# Side-chain substitutions in a minibinder against a cyclic nucleotide-binding protein

A helical surface rich in methionine and other nonpolar residues, but interrupted by charged ones, poses a double problem: a binder must cover the hydrocarbon without stranding the charges. The target here, a cyclic nucleotide-binding protein from the Terrabacteria group, presents such a surface to a 63-residue minibinder. All structures are computed, and every verdict on binding comes from a prediction of the interface, not a measurement.

Target sequence: MANLDMFHNDPSLRALKAGEVVFSAGDQGDAMYVVVEGSVDIILPDGTVVATVAPGGIFGEMAIVDGRERSATATAKEASKVAPINTRRFTYLVQNTPFFAIEVMRTMAERLRTMDAKGIGPV

Starting binder: SNNYPKRKLNLYKIILEILKGIKEPKEEIEEVFEELYEEFKKYEEISEEDLKELKEVFEEYLQ

Here is the predicted structure of the unmutated complex.
Amino acid sequence: MANLDMFHNDPSLRALKAGEVVFSAGDQGDAMYVVVEGSVDIILPDGTVVATVAPGGIFGEMAIVDGRERSATATAKEASKVAPINTRRFTYLVQNTPFFAIEVMRTMAERLRTMDAKGIGPV
Amino acid sequence: SNNYPKRKLNLYKIILEILKGIKEPKEEIEEVFEELYEEFKKYEEISEEDLKELKEVFEEYLQ
Repeated sequence: MANLDMFHNDPSLRALKAGEVVFSAGDQGDAMYVVVEGSVDIILPDGTVVATVAPGGIFGEMAIVDGRERSATATAKEASKVAPINTRRFTYLVQNTPFFAIEVMRTMAERLRTMDAKGIGPV
Repeated sequence: SNNYPKRKLNLYKIILEILKGIKEPKEEIEEVFEELYEEFKKYEEISEEDLKELKEVFEEYLQ
């Protein structure tokens, strides 16, 4: 919740219409995203919706690790706003706003629990 | 298939490396580390060596 205040007036916010694609499986990407408003579906190539990311949540974080192509498609479920965070910005945020790092780590824990329960692969 | 739990473990190591020398908030990071460590242990893709390395990075962060 507190993290959304820092992004609310972010000049890099992207407004998305319902159904608008943020990135597709197979795309190269160098940014993760924070959902500020609305929600984003994470969809595997087989059509399985593995997550719906709510405000304050993150997606696309694997781009920070290794820059591999996207393993899933991210699509706005409804009118949404997302903040793009490339590797350079990620490093800056972790260094200067350590509570951002805690939110990322908690999201990882939640997704590991969900992935184990559903047997769902990478996002 | 994909070694997704290992990629998440690698992200956590990156975060801890960035956090070295930062004084706050250690207590919350310690709590989340314990949670993540226990979740990683559940995956066969995560070897004993992977867990040992993660713990070493965490201990370096604590210094």

Initially, the binder's first helix lies against the target around Met62 and Phe90, while its second follows the target helix from Ile102 to Arg113. Each trial makes one substitution in the binder and is compared with the working design, the best found up to that point.

## Glu35Trp

Glu35, on the binder's second helix, rests on target Ala109 and forms a salt bridge with Arg113. With tryptophan here, the binder is predicted to underperform the working design. No reliable pose emerges, so lost charge pairing and excess bulk remain only possible causes.

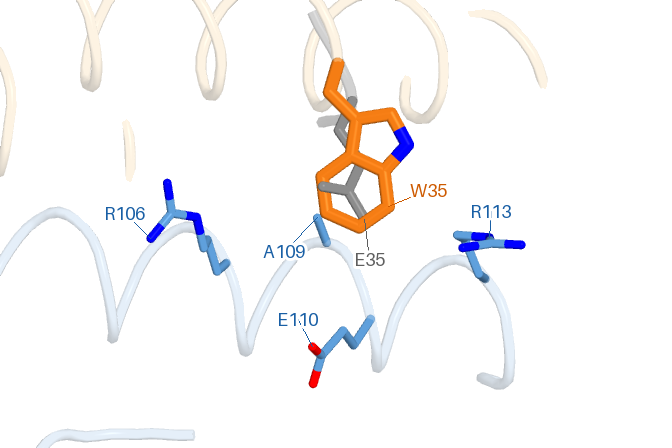
Glu35Trp beside target Ala109 and Arg113, with the old side chain gray, the new one orange and target residues blue. Here and below, any dashes link polar atoms that lie close in one sampled model; only those that persist from model to model count as bonds in the text.

## Glu28Phe

On the same helix, Glu28 lies against target Phe99 and Ile102. The Glu28Phe substitution compromises predicted affinity. The ring meets the same partners, so the contacts do not explain the loss, but nonpolar neighbours alone are evidently no assurance that an aromatic residue will help.

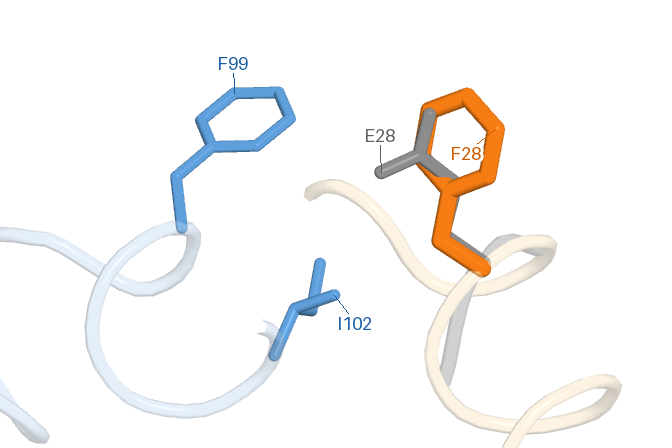
Glu28Phe with target Phe99 and Ile102.

## Tyr43Gln

Binder loop residue Tyr43 hydrogen-bonds to the backbone of target Leu112 and Asp116, and packs against both and Met115. With glutamine in place, modelled binding is about the same. Gln43 retains only the Leu112 packing, suggesting that the tyrosine's hydrogen bonds add little net benefit, perhaps because water can replace them. Tyrosine stays.

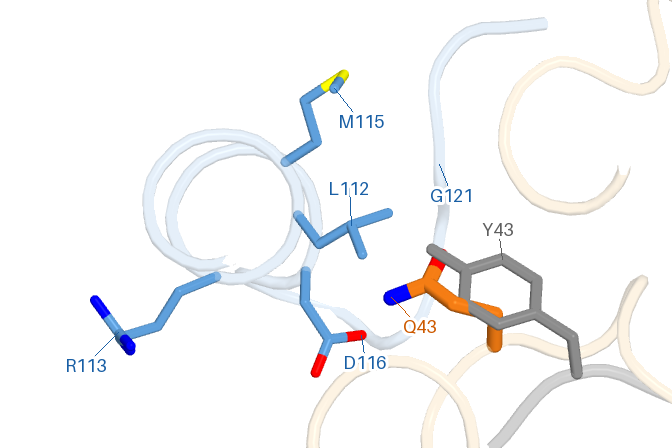
Tyr43Gln near target Leu112, Met115 and Asp116.

## Leu19Gln

Leu19, late in the binder's first helix, contacts target Val94. Against the working design, Leu19Gln is predicted to give a poorer binder. Glutamine keeps that contact and adds a hydrogen bond to the Val94 backbone, but the salt bridge from binder Glu39 to target Arg113 disappears. The new bond may not repay the cost of placing an amide in nonpolar surroundings.

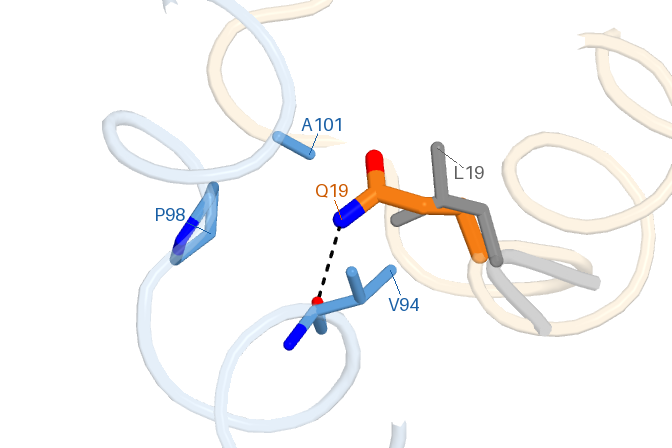
Leu19Gln with target Val94, Pro98 and Ala101.

## Pro25Phe

Pro25, in the loop between the binder's helices, sits on target Pro98, Phe99 and Ile102. With phenylalanine installed, the binder is expected to be far superior, and this becomes the working design.

Phe25 itself makes no persistent target contact. Instead the pose shifts: binder Arg7 trades its target Met62 contact and Asp66 salt bridge for Met115, while binder Asn10 and Leu11 reach target Met62 and Leu112, respectively. The benefit seems indirect, possibly because removing proline's backbone constraint lets the helices settle differently.

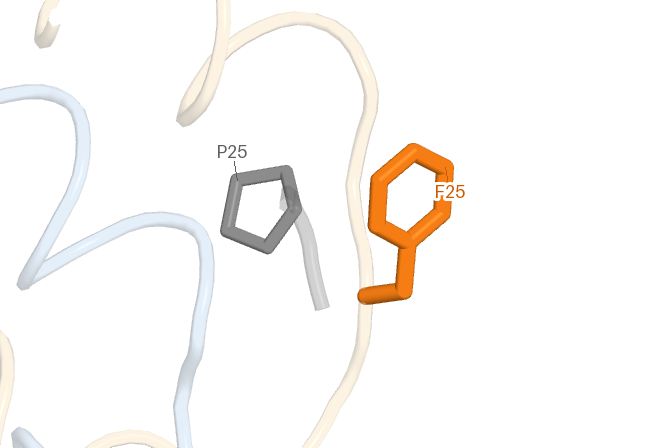
Pro25Phe, with the old binder laid onto the new pose and no target residue near enough to draw.

## Val32Ile

Val32, on the binder's second helix, packs against target Met105 and Arg106. In the prediction, Val32Ile appears to compromise binding severely. Isoleucine keeps both partners and adds target Ile102, so the contacts offer no explanation; this particular pose may have little room for an extra carbon.

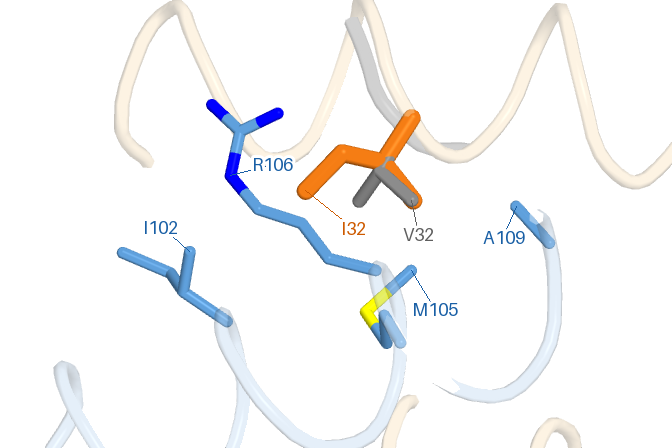
Val32Ile among target Ile102, Met105 and Arg106.

## Lys23Gln

In the current pose, binder loop residue Lys23 touches target Gln95. The glutamine variant is predicted to fall far short of the working design. It yields no dependable pose, leaving open whether lysine matters for its charge, its reach or its influence on the loop.

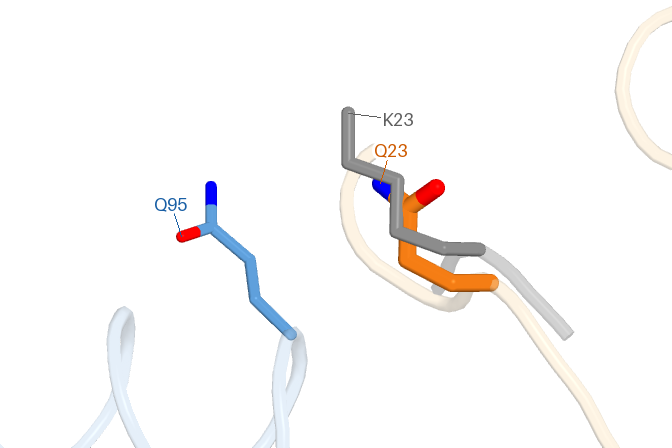
Lys23Gln with target Gln95.

## Leu36Ala

Leu36, on the binder's second helix, fits against target Met105, Met108 and Ala109. Leu36Ala sharply reduces computed affinity. Alanine only grazes target Leu112, and neighbouring binder Glu35 loses its Ala109 contact. A methyl group probably cannot cover the nonpolar patch that leucine filled.

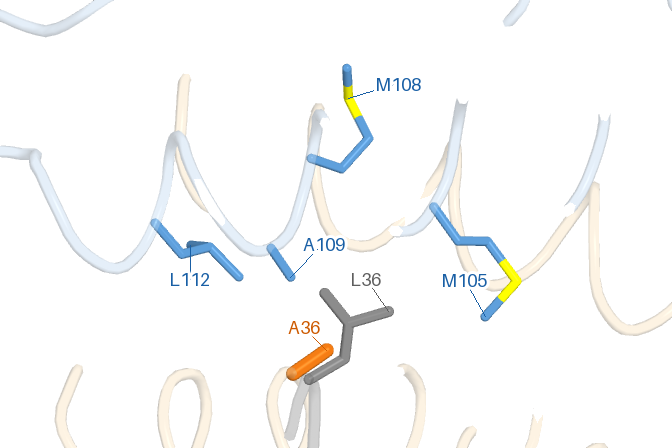
Leu36Ala with target Met105, Met108, Ala109 and Leu112.

## Lys8Ala

Lys8, on the binder's first helix, now leans on target Met115. With alanine in place, the model favors tighter binding, and the substitution joins Pro25Phe in the working design.

Ala8 only brushes target Met62 and Met108, but the pose shifts again. Binder Tyr4 gains a hydrogen bond to target Glu61 and packing against Met62 and Arg111, while the contacts that binder Arg7, Asn10 and Leu11 acquired with Pro25Phe lapse. Removing a long, charged side chain probably lets the helix seat more favorably.

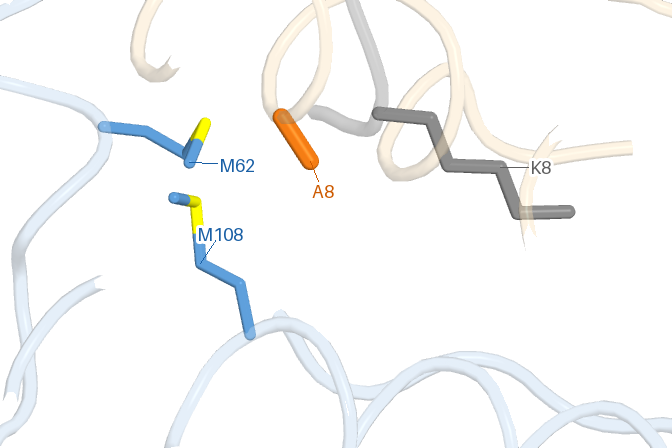
Lys8Ala near target Met62 and Met108, with the old binder laid onto the new pose.

## Val32Ile with Ala8 present

Binder Val32 still contacts target Met105 and Arg106. Against the new working design, Val32Ile is predicted to leave binding essentially unchanged. Isoleucine again adds target Ile102, while binder Glu28 loses that partner. The contrast with the earlier trial suggests that tolerance for bulk here depends on the pose. Valine is retained.

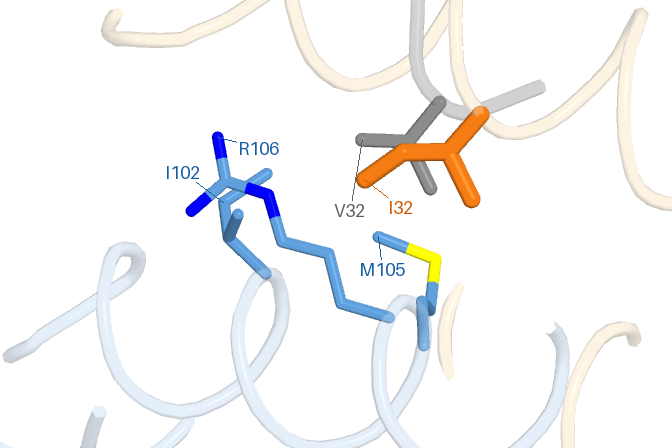
Val32Ile in the Ala8 design, with target Ile102, Met105 and Arg106.

## Glu39Leu

Glu39, late in the binder's second helix, now lies against target Leu112 and Arg113 without its original salt bridge. With leucine installed, the binder is expected to be equivalent, and glutamate stays. Leu39 contacts target Ala109 and Arg113, and binder Lys42 pairs with target Asp116, but binder Leu36 loses target Met108. These gains and losses may cancel.

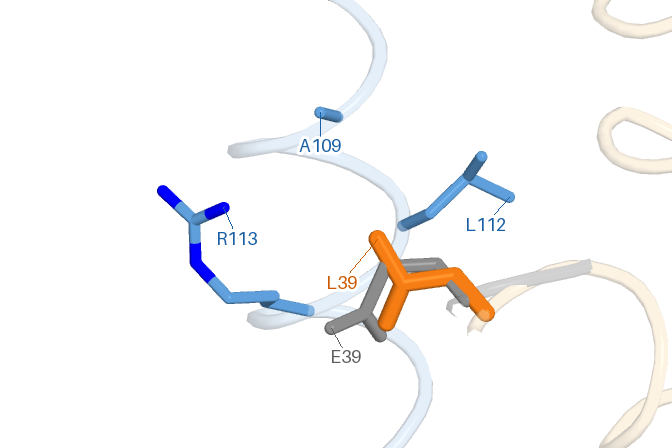
Glu39Leu with target Ala109, Leu112 and Arg113.

## Arg7Val

On the binder's first helix, Arg7 has regained its salt bridge to target Asp66 and packs against Met62 and the like-charged Arg68. By computation, Arg7Val appears to weaken binding. Valine touches target Glu61 and Met62 but cannot pair with Asp66, and binder Tyr4 loses its hydrogen bond to Glu61. These polar links seem to outweigh any relief from repulsion between the arginines.

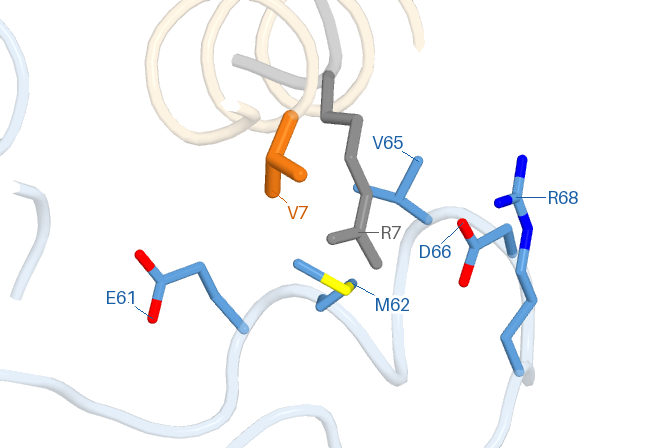
Arg7Val with target Glu61, Met62, Asp66 and Arg68.

## Tyr4His

Tyr4, near the start of that helix, hydrogen-bonds to target Glu61 and nestles among Met62, Arg111, Leu112 and Pro122. The histidine variant underperforms the working design in the prediction. His4 lies instead against target Met115, Gly121 and Pro122, without the hydrogen bond. The smaller ring probably cannot reproduce tyrosine's combination of reach and nonpolar surface.

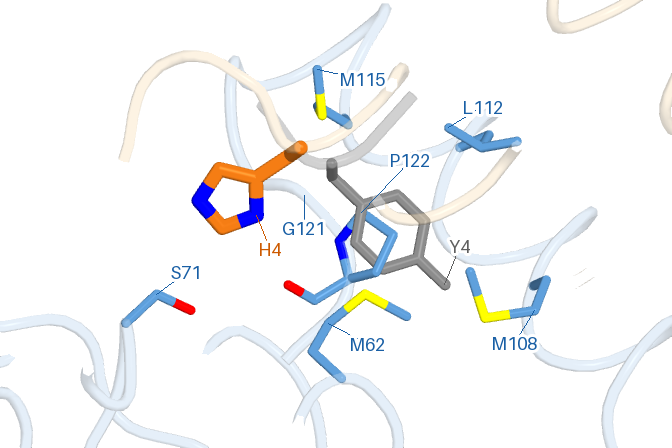
Tyr4His with target Met62, Leu112, Met115, Gly121 and Pro122.

## Ile18Gly

Ile18, on the binder's first helix, covers target Phe90, Thr91, Val94 and Gln95. Ile18Gly largely spares predicted affinity. Glycine scarcely reaches Val94 and Gln95, although binder Leu19 gains target Ala101, which may compensate. Extensive contact thus need not make a side chain essential. Isoleucine is kept.

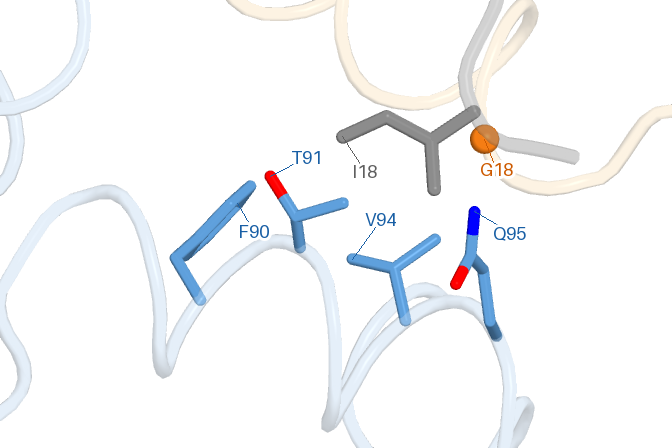
Ile18Gly with target Phe90, Thr91, Val94 and Gln95.

## Tyr12Thr

Tyr12, midway along the binder's first helix, rests on target Met105. With threonine in place, the binder is predicted to bind better, and the substitution is carried forward. Thr12 makes only glancing contact with target Met105 and Met108, while binder Ala8, one turn away, now packs properly against Met108. Less bulk plausibly allows a closer fit to these methionines.

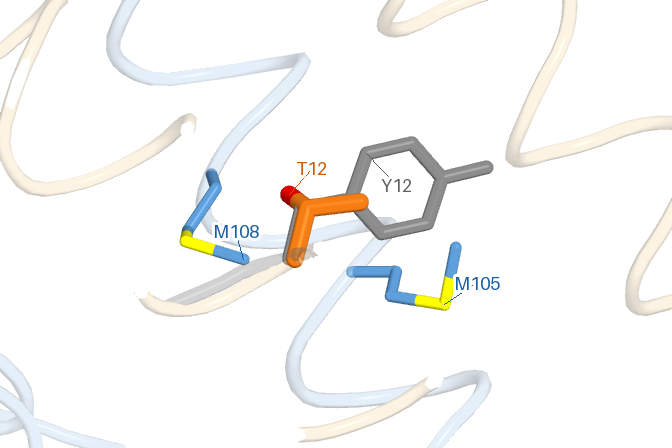
Tyr12Thr with target Met105 and Met108.

## Phe25Trp

Binder loop residue Phe25 has by now settled against target Phe99 and Ile102. Relative to the working design, Phe25Trp leaves predicted binding about the same. Tryptophan adds target Pro98, as does binder Ile22, so the site seems to accommodate a larger ring without rewarding it. Phenylalanine stays.

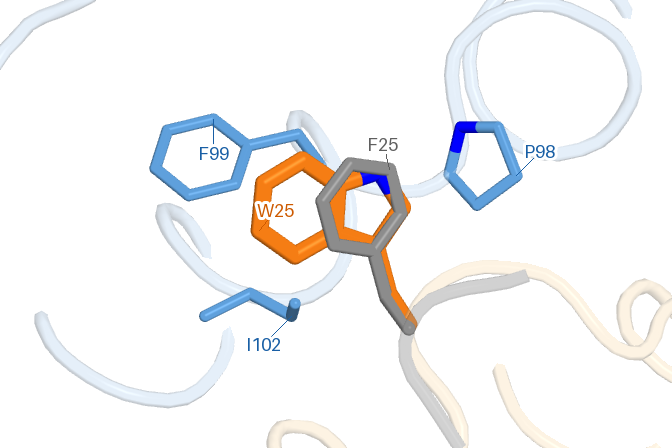
Phe25Trp with target Pro98, Phe99 and Ile102.

## Glu39Tyr

Binder Glu39 still adjoins target Leu112 and Arg113. With tyrosine installed, the binder is expected to be comparable, and glutamate is again retained. Tyr39 meets the same partners. Since acidic, aliphatic and aromatic residues fare alike, this position appears to be chemically permissive.

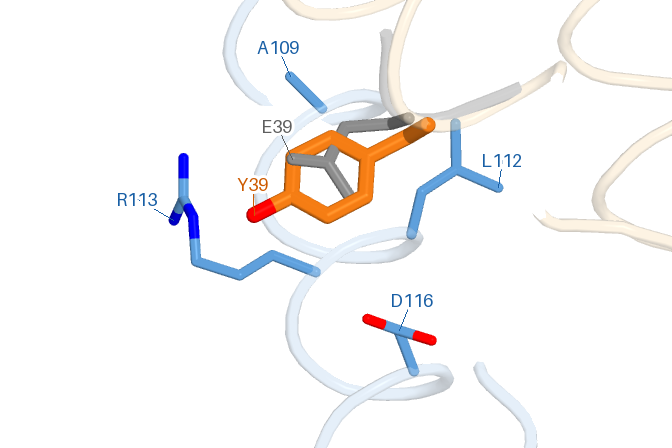
Glu39Tyr with target Ala109, Leu112, Arg113 and Asp116.

## The Lys8Ala/Tyr12Thr/Pro25Phe design

The best design overall carries Lys8Ala/Tyr12Thr/Pro25Phe. It is predicted to bind far better than the starting binder, and its interface is modelled with confidence.

Final binder: SNNYPKRALNLTKIILEILKGIKEFKEEIEEVFEELYEEFKKYEEISEEDLKELKEVFEEYLQ

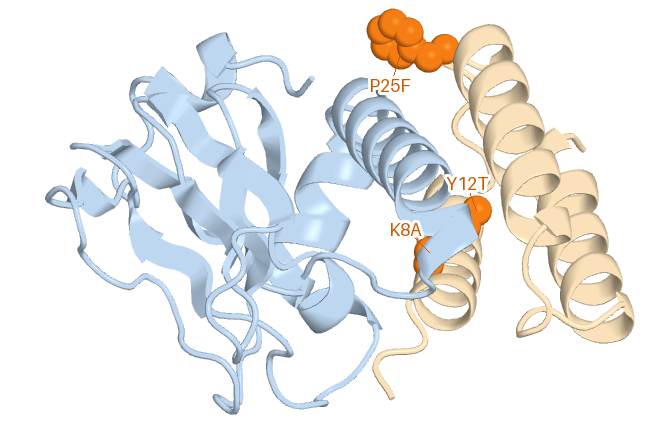
The final complex, with the target pale blue, the binder pale orange and side chains that differ from the start as orange spheres.

## What this target asks of a binder

The predictions favor nonpolar coverage of the target's Met105, Met108 and Ala109 by binder Leu36, and of its Val94 by binder Leu19. Binder Leu11 and Ile15 also pack around target Phe90, though neither was varied. Small side chains are preferred at binder positions 8 and 12, facing the methionines. In the loop, phenylalanine or tryptophan suits position 25, where the original gain seems to come from repositioning the binder.

Among polar interactions, the predictions favor binder Tyr4 reaching target Glu61 and binder Arg7 pairing with target Asp66, along with retention of binder Lys23 and of Glu35 opposite target Arg113. Binder positions 18, 39 and 43 tolerate the replacements tried.

The changes to avoid, according to the modelling, are shrinking Leu36, making Leu19 polar, shortening Tyr4 or Arg7, and placing large aromatic residues at binder positions 28 or 35. Enlarging Val32 is at best neutral. Across these trials, how the helices sit on the target appears to matter more than how many residues any one side chain touches.